The target is acetolactate synthase from Roseobacteraceae, possibly a single domain of it.

Target sequence: MAGLLAAPLAAAQQILPTSGLEIEHHDIIAQPPVWRVRYIAPHLAQDGVLYADVAGDMELLCTQDALARIVQDGGEPSQIVITLMSAPVVFGEMTPGVTQFFESYSVESDLCIWEAF

Starting nanobody, numbered sequentially: EVQLVESGGGLVQAGGSLRLSCAASGFTFRLYRMDWYRQAPGKQRVVVASIVRDWMASYSNSVKGRFTISRDNAKNTVYLQMNSLKPEDTAVYYCAAGYAHAFTPGSADYWGQGTQVTVSS

The two are predicted to dock like this:
């Protein structure tokens, strides 16, 4: 029985990613029908982390966190783009020294489904 | 064999515009993040624009609002529209490709040979 640490806030749950990285929600950028939900993971760049190491994390974040946040905001996403950033980045700007990973999912029946390609 | 071939560079007066093109071959173009880098005389090569698929374009602060990156997946070509050019935009501009799921500075897998852009006052 894996014991998950309860979040201090009643609405928030701590996601334990498969990679072991600490990940914090950063923001949502709504461009319907696509939503971009971005997270900060400070150790992303310093550990030599590869996409394969965090691909599962992004899927979990999409299904277990991002979708609920969008619905709470009144959104009906058909596509969610998950972004992990080693530090905050202004959307649309490149920040030197910041590593980012991205993955796109379609949304069906409250599940995030990986889009091949 | 992967090839990235830039074109469209040249001499232009400040305030002018140029459009760079980069023709790609030898890989599945739509799966790649396409980048434009530039290297000014005596400086390190830096990324100025990047595009992932059709839905995510990012720019350095120095070019945001003036440059637009775009791509045509049917023609395997990425473009850089450069408007309101300034003398500090003078550089060799390089097309680069990296796999689409990551954006790490300097991590591009493939590089073009570069095209010179010179902006005179």
């Amino acid at each position: 029985m894996a014991g998950l640490l309860a979040a201090p806030l009643a609405a928030a749950q701590q996601i334990l990613p498969t990679s072991g990285l600490e990940i914090e929600h950063h923001d949502i950028i709504a461009q319907p029908p696509v939503w971009r939900v971005r997270y900060i993971a400070p150790h992303l760049a310093q550990d030599g982390v590869l996409y394969a190491d965090v691909a599962g994390d992004m899927e979990l974040l999409c299904t277990q966190d991002a979708l609920a946040r969008i619905v709470q905001d009144g959104g009906e996403p058909s596509q969610i783009v998950i972004t992990l950033m080693s530090a905050p980045v202004v959307f649309g700007e490149m920040t030197p020294g910041v590593t980012q990973f991205f993955e796109s999912y379609s949304v069906e029946s409250d599940l995030c489904i990986w889009e091949a390609f | 064999e992967v090839q990235l071939v830039e074109s469209g560079g040249g001499l232009v007066q400040a305030g002018g515009s140029l459009r760079l093109s980069c023709a790609a071959s030898g890989f599945t173009f739509r799966l790649y993040r396409m980048d434009w880098y530039r290297q000014a005389p005596g400086k390190q090569r830096v990324v100025v624009a990047s595009i992932v698929r059709d839905w995510m374009a990012s720019y350095s602060n120095s070019v945001k609002g003036r440059f637009t990156i775009s791509r045509d997946n049917a023609k395997n070509t990425v473009y850089l529209q450069m408007n309101s050019l300034k003398p500090e935009d003078t550089a060799v501009y390089y097309c680069a490709a990296g796999y689409a799921h990551a954006f790490t500075p300097g991590s591009a897998d493939y590089w073009g040979q570069g095209t010179q852009v010179t902006v005179s006052s």

All structures and binding effects described here come from computation rather than experiment.

## Mutant 1: Y59R

Problem: What happens when Tyr59, in the binder's CDR2 loop, becomes arginine?

Solution: Y59R ranks lower, so the starting design remains the incumbent. Tyr59 forms backbone-to-backbone hydrogen bonds with target Gly92 and Met94. Arginine could in principle do the same, but the mutant cannot be placed reliably on the target, so the cause of the drop is uncertain.

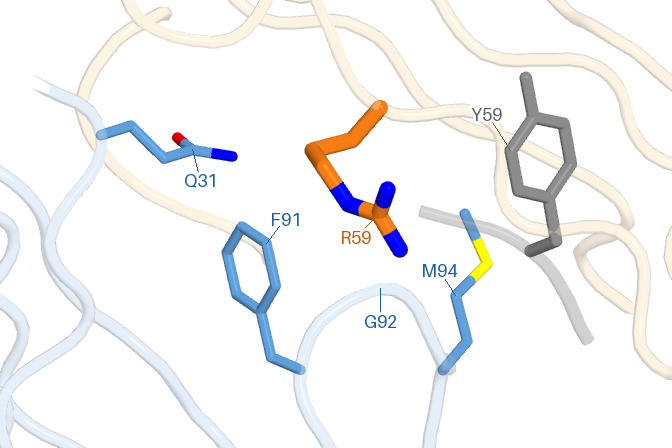
Y59R is overlaid on the earlier design's pose, with the old side chain gray, the new one orange, and target Gln31, Phe91, Gly92 and Met94 blue. These views use one predicted model apiece and draw its polar contacts as dashes; the text follows the consensus of the predictions, so the two can differ.

## Mutant 2: S58I

Problem: How does isoleucine fare in place of the small, polar Ser58 of CDR2?

Solution: S58I is predicted to be strongly beneficial and becomes the incumbent. Serine rests against target Met94, while isoleucine reaches Gly92 as well. Elsewhere, binder Trp55 gains contact with target Glu103, binder Ser60 meets target Met94, and binder Thr104 hydrogen-bonds to target Thr99, although binder Phe103 loses touch with target Phe102. The larger nonpolar side chain probably fits this target loop more snugly.

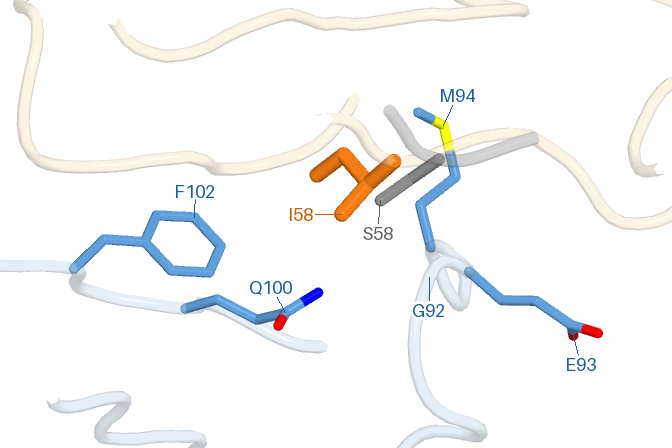
S58I is shown with target Gly92, Glu93, Met94, Gln100 and Phe102.

## Mutant 3: I58H

Problem: What does histidine do at the same binder position?

Solution: I58H ranks far lower, and Ile58 stays. Histidine still touches target Gly92 and Met94 and adds Phe102, while binder Arg53 gains a salt bridge to target Glu103. However, binder Trp55, Met56 and Ser60 lose their respective contacts with target Glu103, Phe91 and Met94. A polar, rigid ring seems to suit this greasy spot poorly and to unsettle its neighbors.

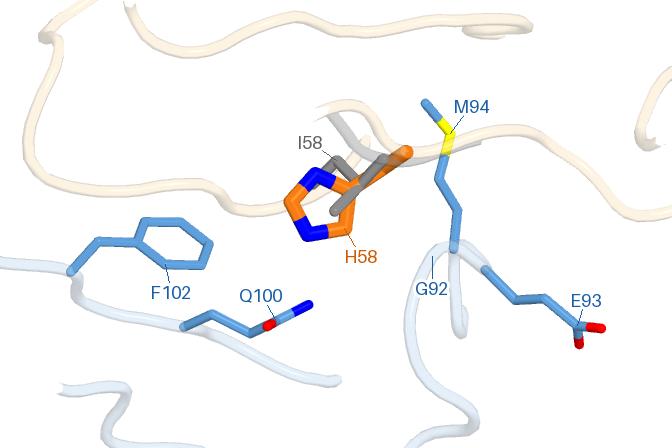
I58H appears beside target Gly92, Met94 and Phe102.

## Mutant 4: W55I

Problem: CDR2 carries a bulky tryptophan at position 55. How does isoleucine compare?

Solution: W55I is computed to be favorable and joins S58I in the incumbent. Isoleucine keeps the backbone hydrogen bond to target Arg36 and the packing against target Val81, Phe102 and Ser104, but not Glu103. That glutamate now forms a salt bridge with binder Arg53, and binder Ile58 trades target Gly92 for Glu93. A compact hydrophobic group appears sufficient to cover these target strands.

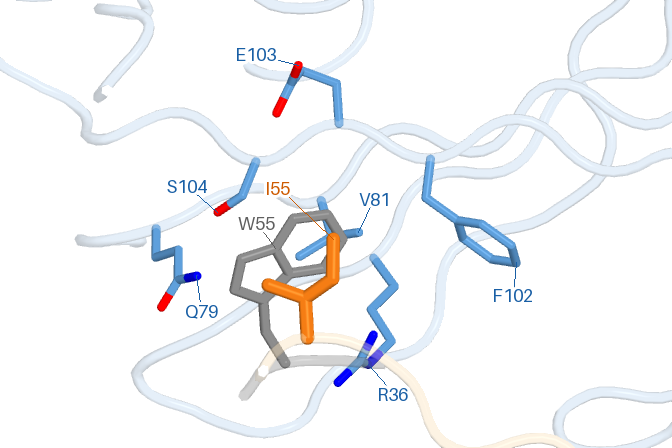
W55I is drawn among target Arg36, Val81, Phe102, Glu103 and Ser104.

## Mutant 5: P105H

Problem: What follows from changing Pro105 of CDR3 to histidine?

Solution: The mutation is predicted to be strongly deleterious and is dropped. Proline only grazes target Met94, Thr95, Pro96 and Val98, whereas histidine lies against Met94 and hydrogen-bonds to the Thr95 backbone. Among the changes elsewhere, binder Ser60 loses target Met94 and binder Thor104 loses its bond to target Thr99. Proline restricts the backbone, so its value may lie in shaping CDR3.

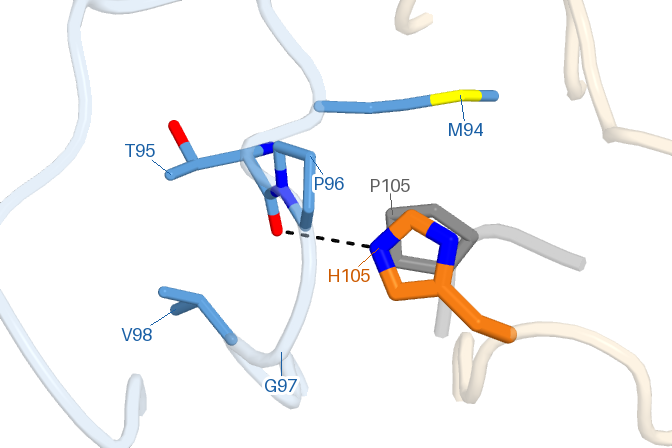
P105H is shown near target Met94, Thr95, Pro96 and Val98.

## Mutant 6: R53A

Problem: What is the effect of trimming Arg53 in CDR2 to alanine?

Solution: R53A ranks lower, so the arginine is retained. Alanine still meets target Phe117 but cannot form the salt bridge to target Glu103. Binder His101 also loses its hydrogen bond to that glutamate, gaining one to the target Phe102 backbone, and binder Leu31 parts from target Phe117. The polar network around the glutamate probably matters.

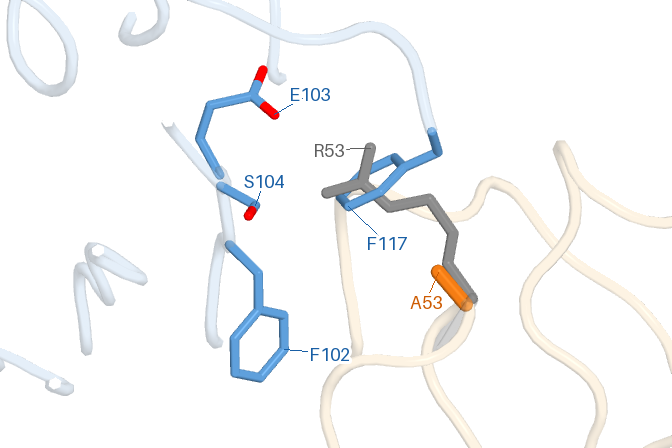
R53A appears with target Phe102, Glu103, Ser104 and Phe117.

## Mutant 7: M56N

Problem: How does the design respond to asparagine in place of CDR2's Met56?

Solution: M56N is computed to be highly unfavorable, leaving the incumbent unchanged. Methionine lies against target Phe91 and Phe102. Asparagine keeps Phe102 and adds a hydrogen bond to target Arg36, but no longer reaches Phe91. Binder Tyr99 also loses contact with target Tyr51. The new bond apparently cannot replace a long nonpolar chain nestled against aromatic rings.

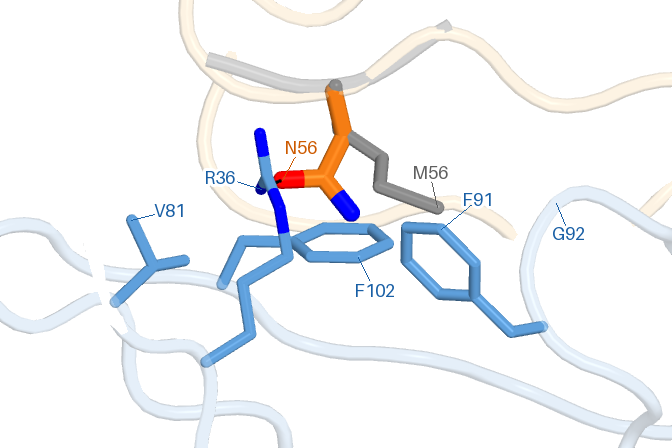
M56N is drawn with target Arg36, Val81, Phe91 and Phe102.

## Mutant 8: I55T

Problem: Threonine is branched like isoleucine. What happens when it replaces binder Ile55?

Solution: This mutant ranks far lower, and Ile55 is kept. The backbone hydrogen bond to target Arg36 survives, but packing against target Val81, Phe102 and Ser104 disappears. Tryptophan and isoleucine both cover that patch, which suggests that threonine is too small and polar for it.

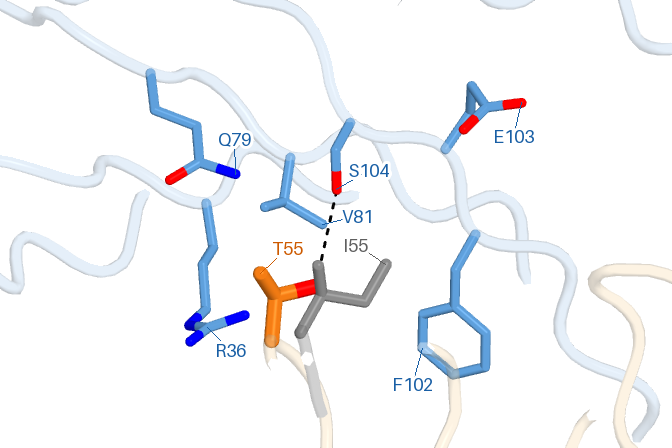
I55T is shown facing target Arg36, Val81, Phe102 and Ser104.

## Mutant 9: Y99D

Problem: What comes of exchanging the aromatic Tyr99 of CDR3 for a negatively charged aspartate?

Solution: Y99D is predicted to be beneficial, making W55I/S58I/Y99D the incumbent. Tyrosine leans on Tyr51 in a target helix, while aspartate hardly reaches it. Binder Arg53 gains a hydrogen bond to the backbone of target Phe102. A small adjustment of the binder's loops is possible, but the local contacts do not explain the gain.

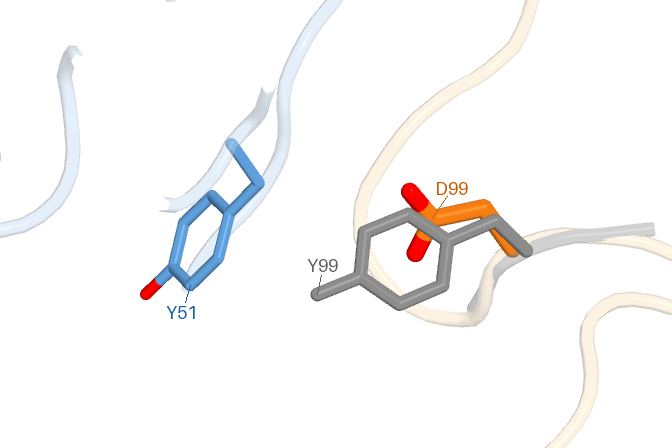
Y99D appears next to target Tyr51.

## Mutant 10: H101T

Problem: How does threonine perform in place of His101 in CDR3?

Solution: H101T ranks lower and is set aside. Threonine preserves the contact with target Tyr51 and the backbone pairing with target Phe102. It loses histidine's hydrogen bond to target Glu103 and its contact with target Phe117, probably because it is too short to span the site.

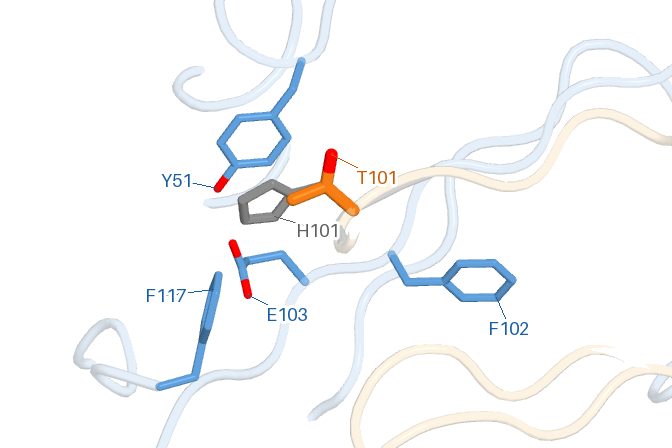
H101T is drawn among target Tyr51, Phe102, Glu103 and Phe117.

## Mutant 11: F103L

Problem: What if Phe103 of CDR3 becomes leucine, another hydrophobic residue?

Solution: F103L is computed to be unfavorable, so phenylalanine stays. Both residues touch target Met94 and pair through the backbone with target Gln100. The visible loss is elsewhere, between binder Ile55 and target Phe102. The larger ring may fill the space better, though the contacts offer only a partial explanation.

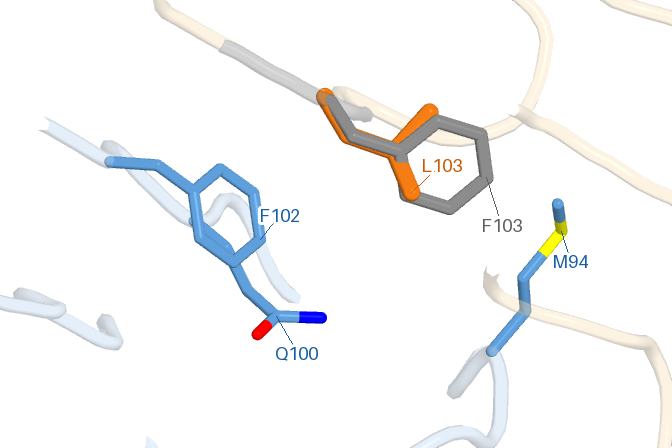
F103L is shown with target Met94, Gln100 and Phe102.

## Mutant 12: F103T

Problem: And how does threonine compare with binder Phe103?

Solution: It also ranks lower than the incumbent and is not kept. The backbone bond to target Gln100 persists, but contact with target Met94 is lost, while binder Ile58 picks up target Gly92. Together with leucine, this points to a preference for a large, perhaps specifically aromatic, side chain.

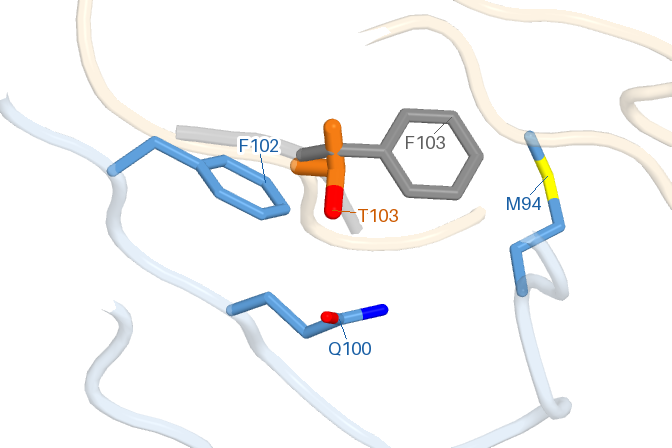
F103T appears beside target Met94, Gln100 and Phe102.

## Mutant 13: R30K

Problem: What does swapping Arg30 for lysine do in CDR1?

Solution: R30K is predicted to be neutral, and the incumbent keeps its arginine. Arginine hydrogen-bonds to the backbone of target Phe117, whereas lysine simply rests against that residue. This particular bond seems dispensable when a long, positively charged side chain remains.

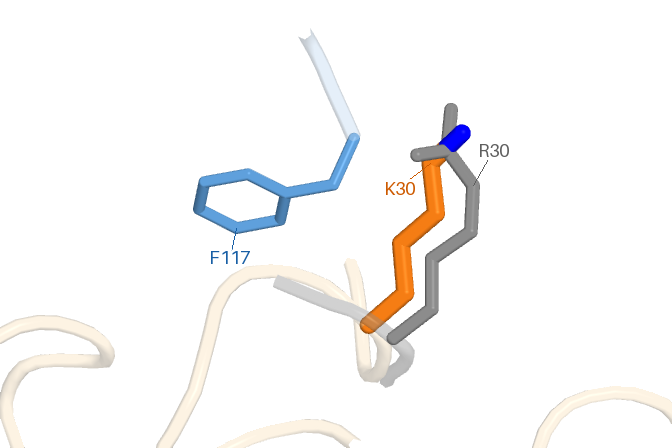
R30K is drawn next to target Phe117.

## Mutant 14: T104W

Problem: What is the result of putting tryptophan at Thr104 in CDR3?

Solution: T104W is predicted to be strongly deleterious, so threonine remains. Its hydrogen bond to target Thr99 gives way to plain packing against the same residue, and binder Ile58 gains target Gly92. The lost bond, the added bulk beside the target strand, or both may be responsible.

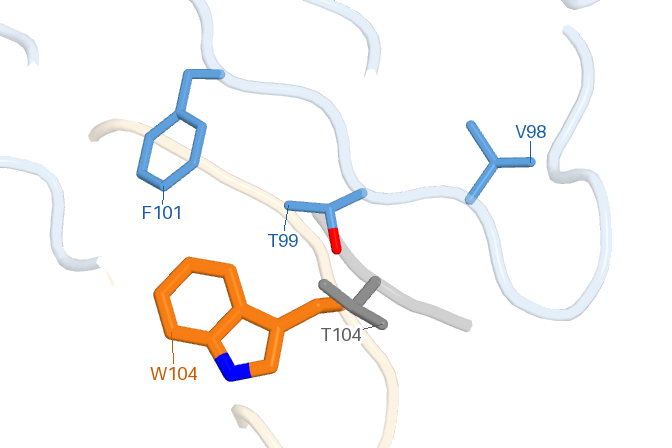
T104W is shown near target Val98, Thr99 and Phe101.

## Mutant 15: H101M

Problem: How does a long, flexible methionine fare in place of binder His101?

Solution: The mutation is computed to be unfavorable, and His101 stays. Methionine retains the contacts with target Tyr51 and Phe117 and the backbone pairing with target Phe102, but touches target Glu103 without hydrogen-bonding to it. Threonine lacks that bond too, which suggests that histidine's polar interaction matters beyond its reach.

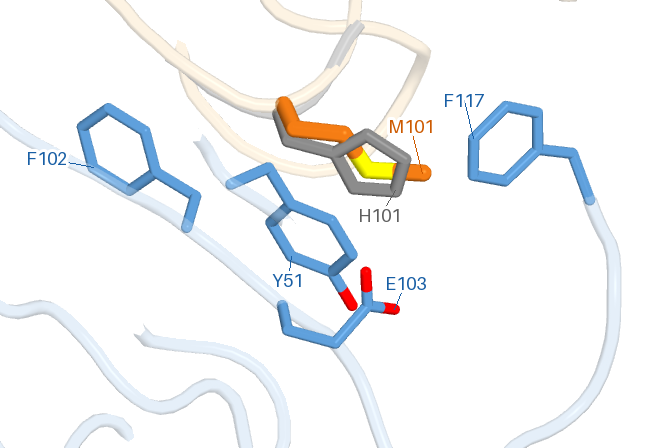
H101M appears among target Tyr51, Phe102, Glu103 and Phe117.

## Mutant 16: R30M

Problem: What happens when Arg30 of CDR1 becomes methionine?

Solution: R30M ranks lower and is not carried forward. Like lysine, methionine lies against target Phe117 without arginine's hydrogen bond. Binder Ile58 also exchanges target Glu93 for Gly92. Since lysine is tolerated, positive charge is the likely difference, perhaps because Phe117 ends the modelled target chain, where negative charge is expected.

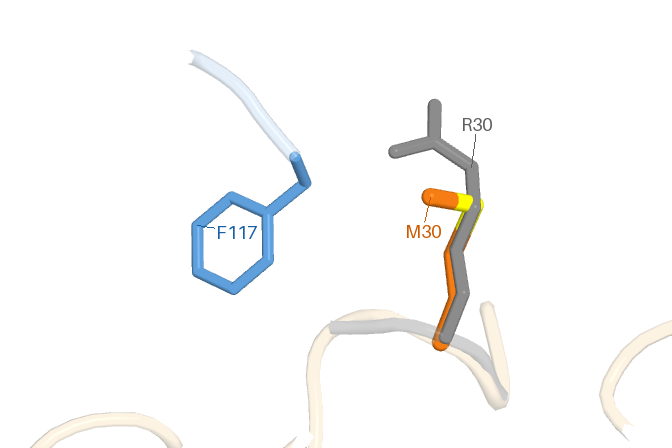
R30M is shown beside target Phe117.

## The overall best design

The best design is W55I/S58I/Y99D, which ranks far higher than the start and has a confidently predicted interface.

Final sequence: EVQLVESGGGLVQAGGSLRLSCAASGFTFRLYRMDWYRQAPGKQRVVVASIVRDIMAIYSNSVKGRFTISRDNAKNTVYLQMNSLKPEDTAVYYCAAGDAHAFTPGSADYWGQGTQVTVSS

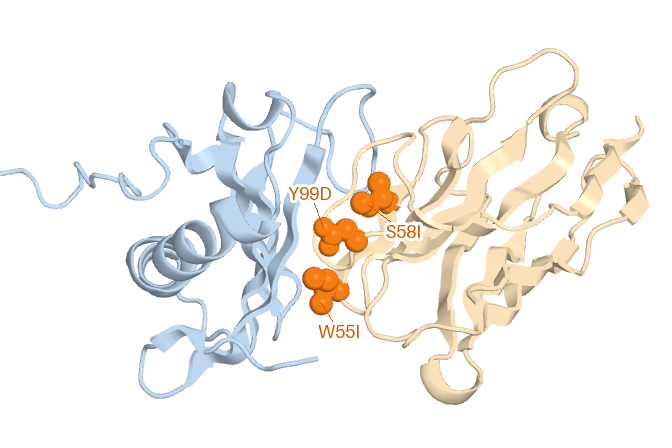
The whole final complex shows the target in pale blue and the binder in pale orange, with the side chains of W55I/S58I/Y99D as orange spheres.

## What this target wants from a binder

The predictions favor a hydrophobic CDR2 face, with binder Ile55, Met56 and Ile58 covering target Val81, Phe91, Met94 and Phe102. Fit seems to count for more than bulk, since isoleucine outranks tryptophan at position 55. Around this patch, binder Tyr59, His101 and Phe103 pair with the target's backbone, yet their side chains also appear to matter, with the original rings preferred over every replacement tried.

They also favor specific polar partners: binder Arg53 and His101 for target Glu103, binder Thr104 for target Thr99, and a positive charge at binder position 30 near target Phe117. In CDR3, aspartate is preferred to tyrosine at 99 and proline to histidine at 105, although neither makes much direct contact.

The changes to avoid most, according to the predictions, are polar residues at binder positions 55, 56 and 58 and bulky replacements at 104 and 105, even when they bring a new contact or hydrogen bond.